# Mutating a nanobody against the cell shape protein CcmA

The target was CcmA, a cell shape determination protein from Betaproteobacteria, and the chain used may represent just one domain of it.

Target sequence: MSNQTDSLESVVIGDGVVVRGTFTVPSKAIVNGVIEGDLTAEEVLIGPTGKITGRVSAKVIDVRGQLHNTIISEKSLIVRSTGKIAGKVQYSEIEIEKGGEIEGTLSQGADGPALQVGAPGTVA

Starting nanobody (VHH): EVQLVESGGGLVQPGRSLTLSCAASGFTVDEFVMGWYRQAPGKQRELVAAIYDKATLYADSVKGRFTISRDNAKNSIYLQMNSLRPEDTALYYCAAQDRRTGEIYWGQGTQVTVSS

Folding the sequences together gives this model.
Amino acid sequence: MSNQTDSLESVVIGDGVVVRGTFTVPSKAIVNGVIEGDLTAEEVLIGPTGKITGRVSAKVIDVRGQLHNTIISEKSLIVRSTGKIAGKVQYSEIEIEKGGEIEGTLSQGADGPALQVGAPGTVA
Amino acid sequence: EVQLVESGGGLVQPGRSLTLSCAASGFTVDEFVMGWYRQAPGKQRELVAAIYDKATLYADSVKGRFTISRDNAKNSIYLQMNSLRPEDTALYYCAAQDRRTGEIYWGQGTQVTVSS
């Protein structure tokens, strides 16, 4: 990784922006506005003003805003103190800060989800 | 010293209900991520339900049938299991994870057997 070429394959959805559709972002998506539809990326950060309704799929999902319907994290799902998740959730590891809200069910995988509640490094 | 003591398991017929209880000592249940896990013979241990502050999670297989709850005054958590099925048969464990250290503490388990 000699160059930050991954930053050139990133998207920022600003506060006040509303987009609808299916979005595939090769690296990182920062969502401070509203997405209605599907988002796939390597990393997704939903800022405090951000909201996604639909399907979010990434390796790492960092939630400070709102996620509704389907949330699929291949590695880590991080729910910050302002984060709110409602729907079906799939993850390998989850970190939940005090104040974070989840009203969710786990999506079943081939051998069932490997739920890691409270991994080392959880922020208080 | 952290201790978790489960109770309420037993043999029940399909369609019936059970309530599991887990009494905790050595910490307060609202400070840890609390959960119920189960392990059926020949299978991996799986999360059934978890609760932490304002967050709850359920396995999809128990959605709408099981409810986790917390009673801070009794320093306990519960699992209300309704509409039990033979596939719910397992050893059920209470678990607590210290968010500061990441340490996970396990109870001894209570057997639930659903059989006609």

The site lay toward the target's C-terminus, where two stretches of strand were joined by a loop running from E97 to G100. The nanobody's CDR2 lay along the second strand, with its T56 and Y58 pairing backbone to backbone with target I102, G104 and L106. All the structures and binding outcomes described here came from computation, and none was measured.

## G102->K

The first mutant put a lysine at binder G102, a CDR3 position with no steady contact to the target. It ranked higher than the start and became the incumbent, the design on which the next mutation was made. The pose shifted, and K102 formed a salt bridge with target E95. Pairing with that acidic side chain probably accounted for the gain.

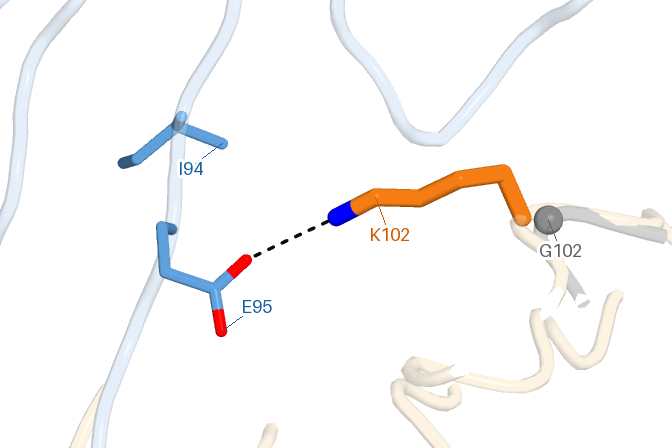
G102->K near target I94 and E95, with the old binder laid onto the new pose, the old residue gray, the new one orange and the target blue. Here and below, any dashes link polar atoms that lie close in one sampled model; only those that persist from model to model count as bonds in the text.

## T56->I

Binder T56, hydrogen bonded through its backbone to target I102 and G104, was changed to isoleucine. The ranking hardly moved, and the incumbent stayed. I56 kept the same backbone pairing, which suggested that the threonine hydroxyl was dispensable.

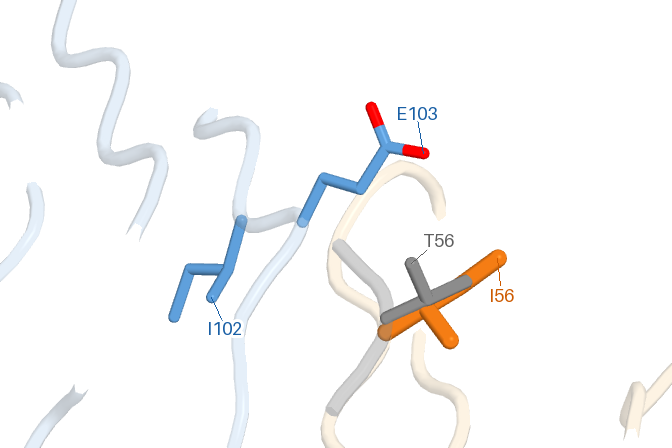
T56->I beside target I102 and E103.

## D53->G

In CDR2, D53 rested against target K98 and hydrogen bonded to the backbone of G99. Replacing it with glycine gave a far poorer predicted binder, for which no reliable pose emerged. Losing the side chain's hold on the target loop, perhaps along with a floppier CDR2, was the likely cause.

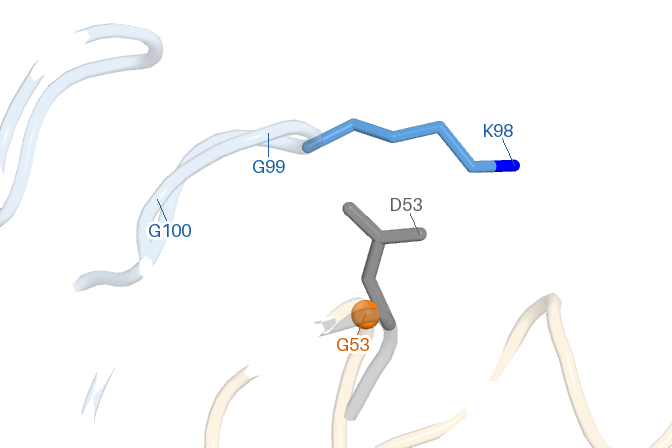
D53->G laid onto the earlier design's pose, by target K98, G99 and G100.

## D53->F

The same aspartate, which touched target K98 and G99, was next changed to phenylalanine. This mutant ranked lower. In a shifted pose the ring still lay against K98, and binder K54 gained a salt bridge to target E101, but the bond to G99 was gone. Apparently the new contacts could not make up for it.

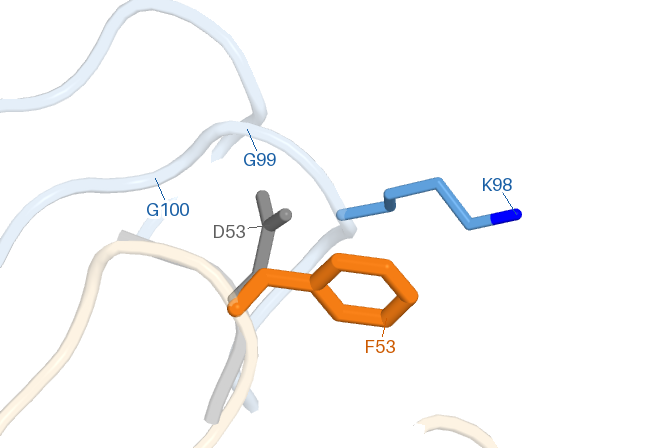
D53->F with target K98, G99 and G100.

## V33->Y

Binder V33 in CDR1, in contact with target L115, was enlarged to tyrosine. The mutation was predicted to strengthen binding greatly, and it joined K102 in the incumbent. The pose shifted, with Y33 lying against target I96 and hydrogen bonding to the backbone of I94 and I96. Tyrosine seemed to suit this strand in two ways, offering a ring to the hydrophobic side chain and a hydroxyl to the polar main chain.

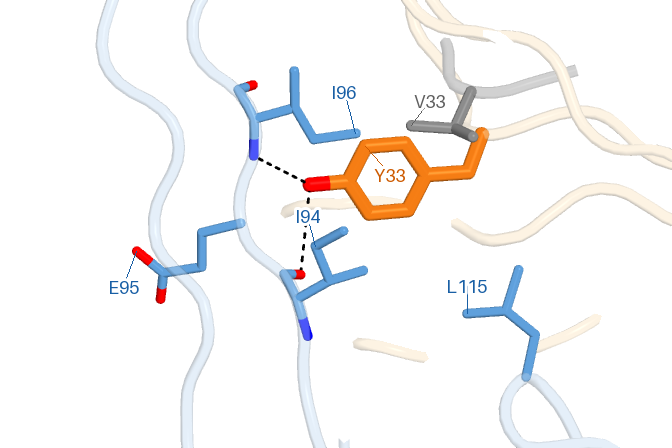
V33->Y among target I94, E95, I96 and L115.

## Y33->M

Methionine then replaced the new Y33, which had been bonded to the backbone of target I94 and I96. The result was inferior by the score. M33 touched target I94, I96 and L115 but made no hydrogen bonds to them, and binder Y52 lost contact with target K98. Hydrophobic packing alone appeared to supply only part of what tyrosine offered.

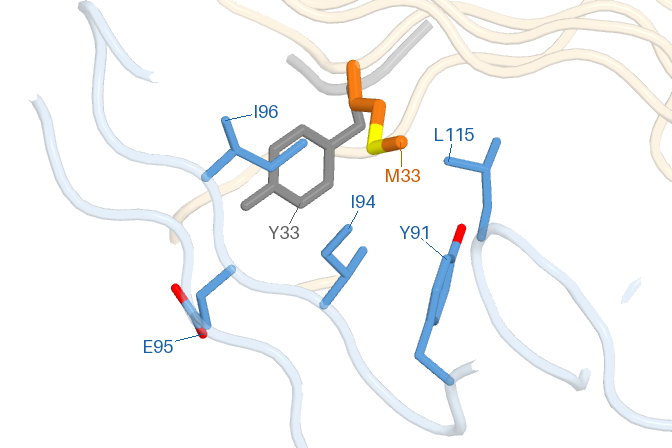
Y33->M with target Y91, I94, E95, I96 and L115.

## Y52->G

The ring of binder Y52 in CDR2 lay against target I96 and K98, and this mutant stripped it back to glycine. It ranked far lower and could not be placed on the target with confidence. The ring had presumably covered the isoleucine and the aliphatic stem of the lysine, which glycine could not do.

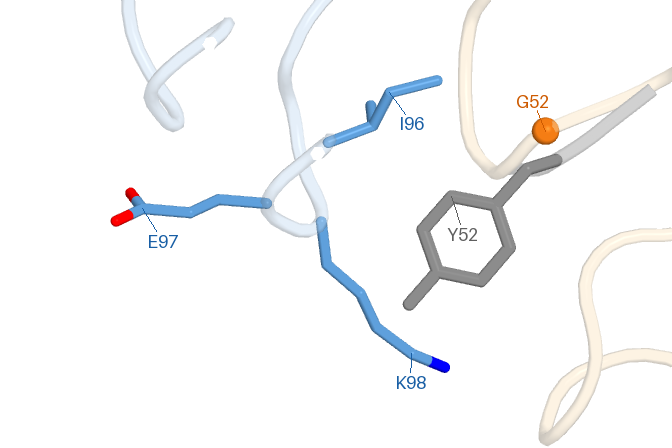
Y52->G laid onto the earlier design's pose, near target I96, E97 and K98.

## D30->N

Binder D30 in CDR1, which only grazed target K98, was changed to its neutral amide. Predicted binding was essentially unchanged, so the mutation was not kept. N30 made the same glancing contact, and any attraction between the aspartate and the lysine seemed to count for little.

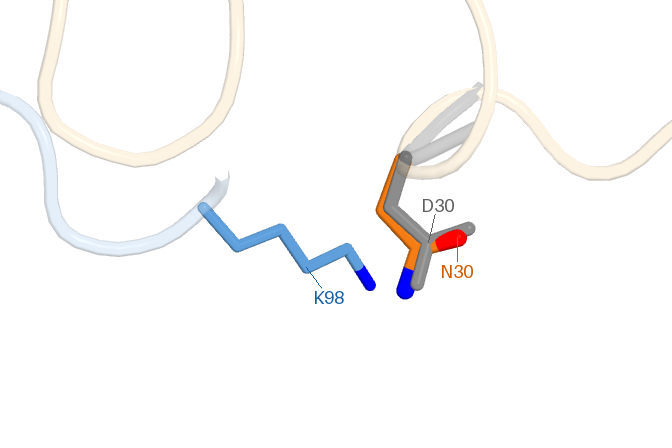
D30->N beside target K98.

## Y33->S

Serine was tried in place of binder Y33, whose side chain reached target I94 and I96. This was a much poorer predicted binder. The pose shifted and S33 touched only target L115, while binder L57 gained contact with target L106 and binder K54 lost it with G99. A hydroxyl on so short a side chain probably could not reach the backbone that tyrosine had bonded.

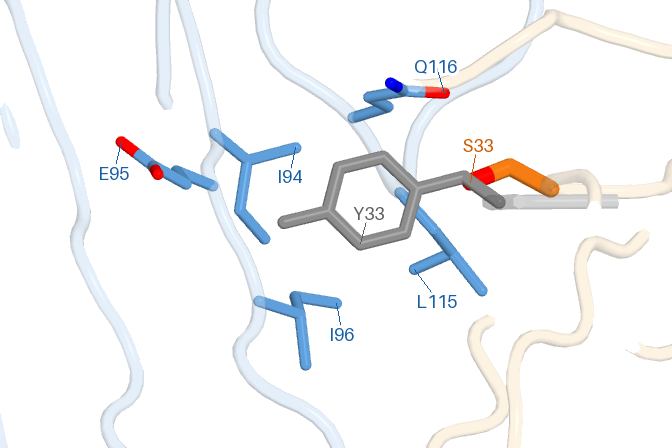
Y33->S with target I94, E95, I96, L115 and Q116.

## A55->H

The methyl group of binder A55 in CDR2 sat against target I96 and I102. With histidine there, the design was far inferior by the score, and no trustworthy pose was found. The space by those isoleucines was likely too tight and too hydrophobic for a polar ring.

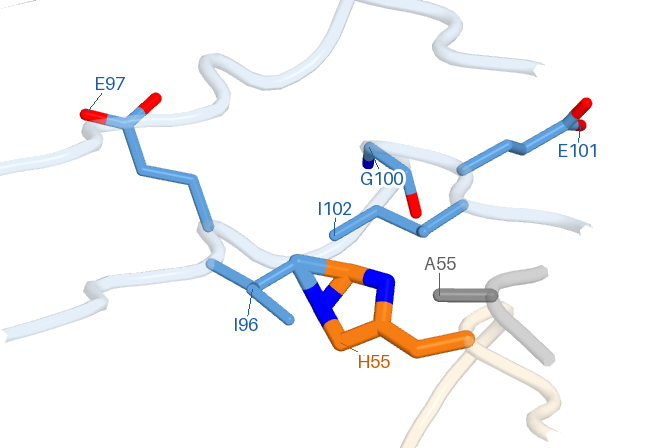
A55->H near target I96, E97, G100, E101 and I102.

## K54->E

Binder K54 touched target G99 and E101 and paired through its backbone with I102. Reversing its charge was predicted to weaken binding. E54 retained the backbone bond and the contact with E101, but not that with G99, and binder Y52 came away from target K98. Repulsion between the neighbouring glutamates was a plausible reason.

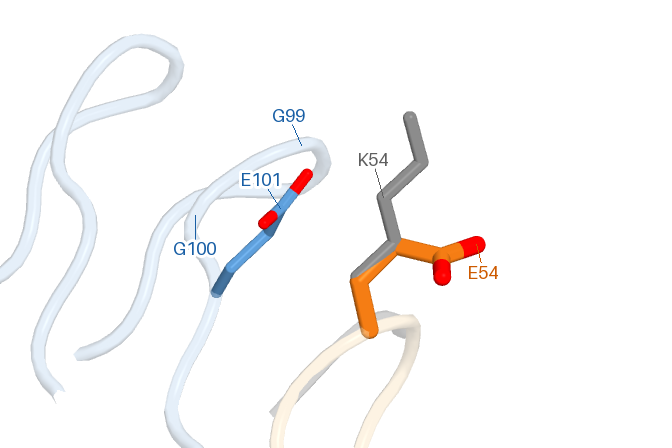
K54->E alongside target G99, G100 and E101.

## Y33->I

This mutant exchanged binder Y33, with its bonds to target I94 and I96, for isoleucine. It ranked much lower than the incumbent. I33 contacted only target L115, as the original valine had. Reach seemed to explain the series: the short residues missed target I96, methionine reached it, and tyrosine both reached it and bonded to its backbone.

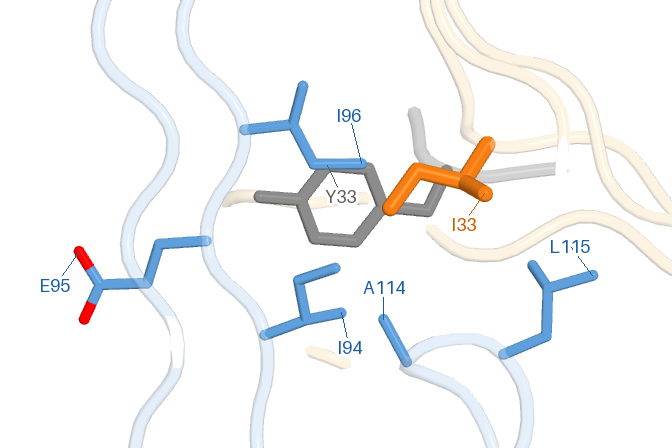
Y33->I among target I94, E95, I96, A114 and L115.

## Y52->F

Phenylalanine removed just the hydroxyl from binder Y52, the residue covering target I96 and K98. The two designs were about level by the score, and tyrosine stayed. F52 preserved both contacts. Taken with the glycine mutant, this pointed to the ring as the useful part of the side chain.

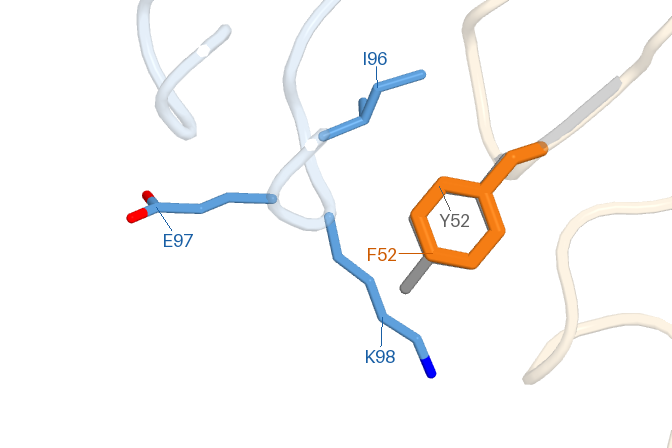
Y52->F with target I96, E97 and K98.

## D30->Q

Binder D30, at the fringe of the interface near target K98, was changed to the longer, neutral glutamine. The mutant was neither a better nor a poorer predicted binder and was set aside. Q30 still only brushed K98, consistent with a position that contributed little.

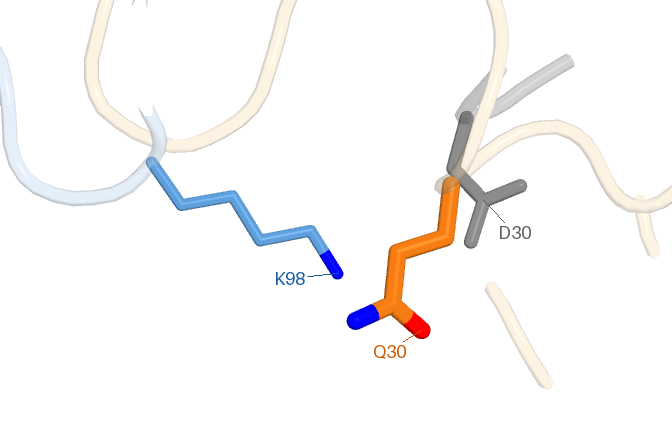
D30->Q near target K98.

## D53->M

Methionine took the place of binder D53, which lay on target K98 and bonded to G99. The mutation was predicted to weaken binding sharply. M53 kept the K98 contact without the hydrogen bond. Binder Y52 lost target K98 and binder K54 lost G99, although binder Q97 and I104 picked up target L115. None of the replacements at position 53 could offer aspartate's side-chain hydrogen bond, which probably helped seat CDR2 on the loop.

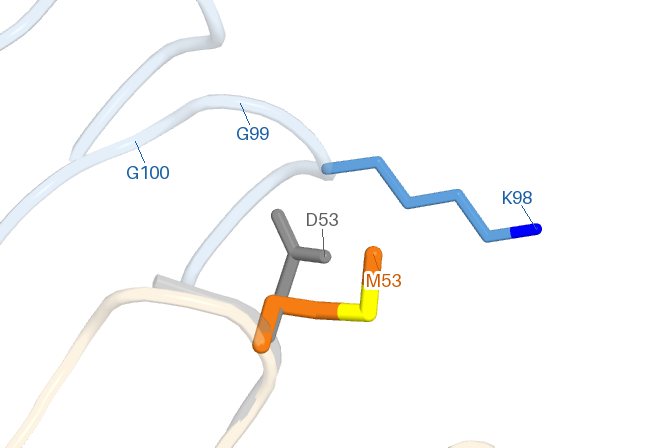
D53->M beside target K98, G99 and G100.

## T56->Y

Binder T56, paired with the backbone of target I102 and G104, was this time changed to tyrosine. The mutant was a better predicted binder and became the incumbent, now carrying Y33, Y56 and K102. Y56 made the same backbone bonds and no new steady contact, so the contacts did not explain why tyrosine helped where isoleucine had not.

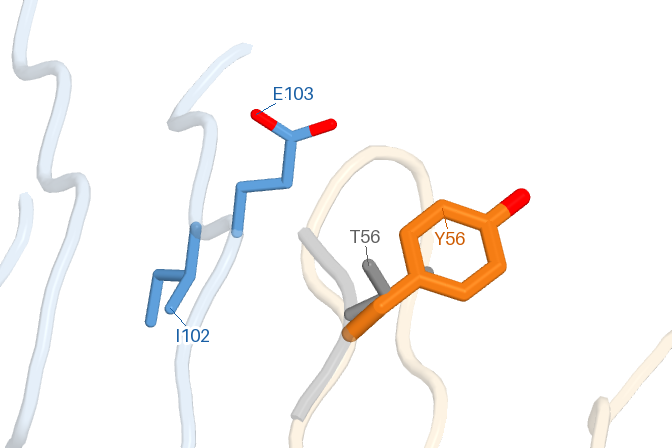
T56->Y with target I102 and E103.

## L57->S

Binder L57 in CDR2 nestled among target V89, Y91, I102 and G104. Changing it to serine made the design rank far lower and left its placement on the target uncertain. A small polar side chain presumably could not cover this largely hydrophobic patch.

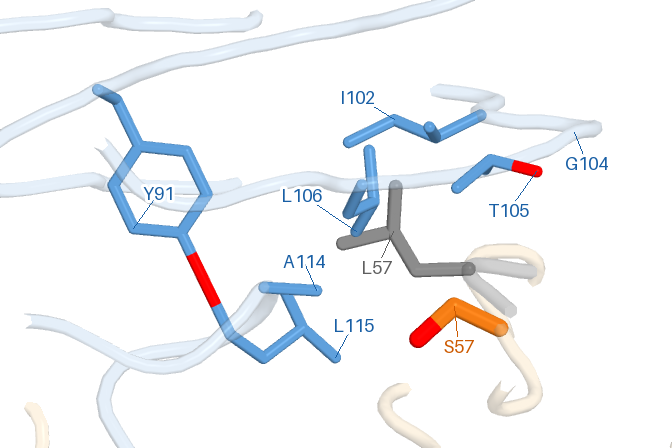
L57->S near target Y91, I102, G104, T105, L106, A114 and L115.

## K54->Y

Tyrosine was substituted for binder K54, which lay along target G99 and E101 and paired with I102. By the score this mutant was greatly inferior, and it had no well-defined pose. Like glutamate, tyrosine removed the positive charge near E101, and its rigid bulk may also have fitted badly against the loop.

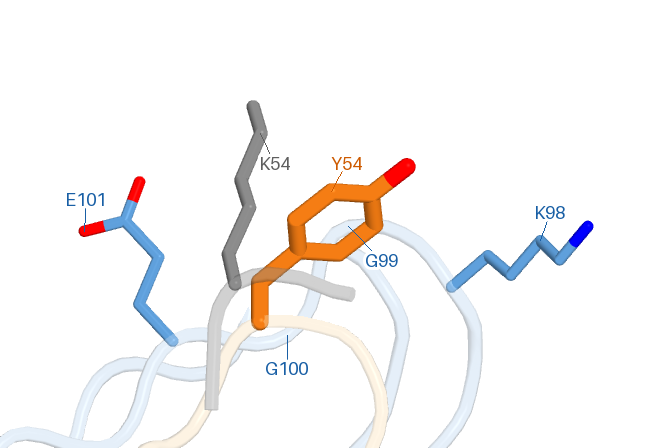
K54->Y laid onto the earlier design's pose, by target K98, G99, G100 and E101.

## I104->Y

In CDR3, binder I104 touched target Q116 and V117 and was changed to tyrosine. The mutant ranked about the same, leaving the incumbent in place. Y104 contacted Q116 but no longer V117, which suggested that the exact packing on this stretch of loop mattered little.

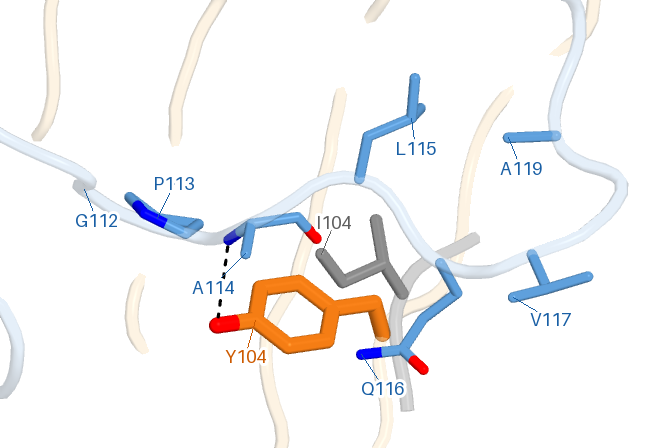
I104->Y with target G112 to V117 and A119.

## The final design: V33->Y + T56->Y + G102->K

The best design overall combined these three mutations and ranked far higher than the start.

Final sequence: EVQLVESGGGLVQPGRSLTLSCAASGFTVDEFYMGWYRQAPGKQRELVAAIYDKAYLYADSVKGRFTISRDNAKNSIYLQMNSLRPEDTALYYCAAQDRRTKEIYWGQGTQVTVSS

Its interface was predicted with confidence. CDR2 ran along the target from I96 to L106, while binder Y33 and R99 hydrogen bonded to the backbone of target I96. Framework residues Y37, L47 and W106 met the target's C-terminal loop between A114 and P120. The salt bridge from binder K102 to target E95 and the bond from Y33 to target I94 were not among the final contacts, so both deserved some caution.

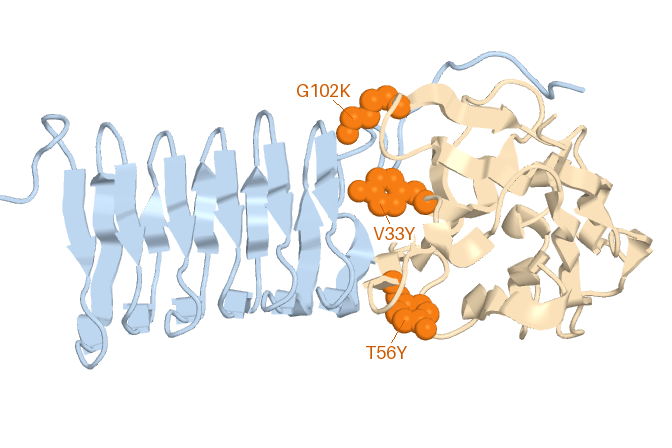
The whole final complex, with the target pale blue, the binder pale orange and the side chains that differ from the start as orange spheres.

## What this target wants from a binder

The predictions favored a CDR2 that paired its backbone with the target strand from I102 to L106 and carried closely fitted side chains. These were an aromatic ring at binder position 52 against target I96 and K98, aspartate at 53 for the G99 backbone, lysine at 54 beside E101, a small alanine at 55 against I96 and I102, and leucine at 57 on the patch around V89 and Y91.

The largest predicted gain came from tyrosine at binder position 33, which both packed and hydrogen bonded at target I96. Tyrosine at binder 56 and lysine at binder 102 were also favored, for less certain reasons, while binder positions 30 and 104 tolerated the substitutions tried.

The changes to avoid in the binder, by these predictions, were short or purely hydrophobic residues at 33, loss of the ring at 52, glycine or hydrophobic residues at 53, an acidic or aromatic residue at 54, bulk at 55 and a small polar residue at 57.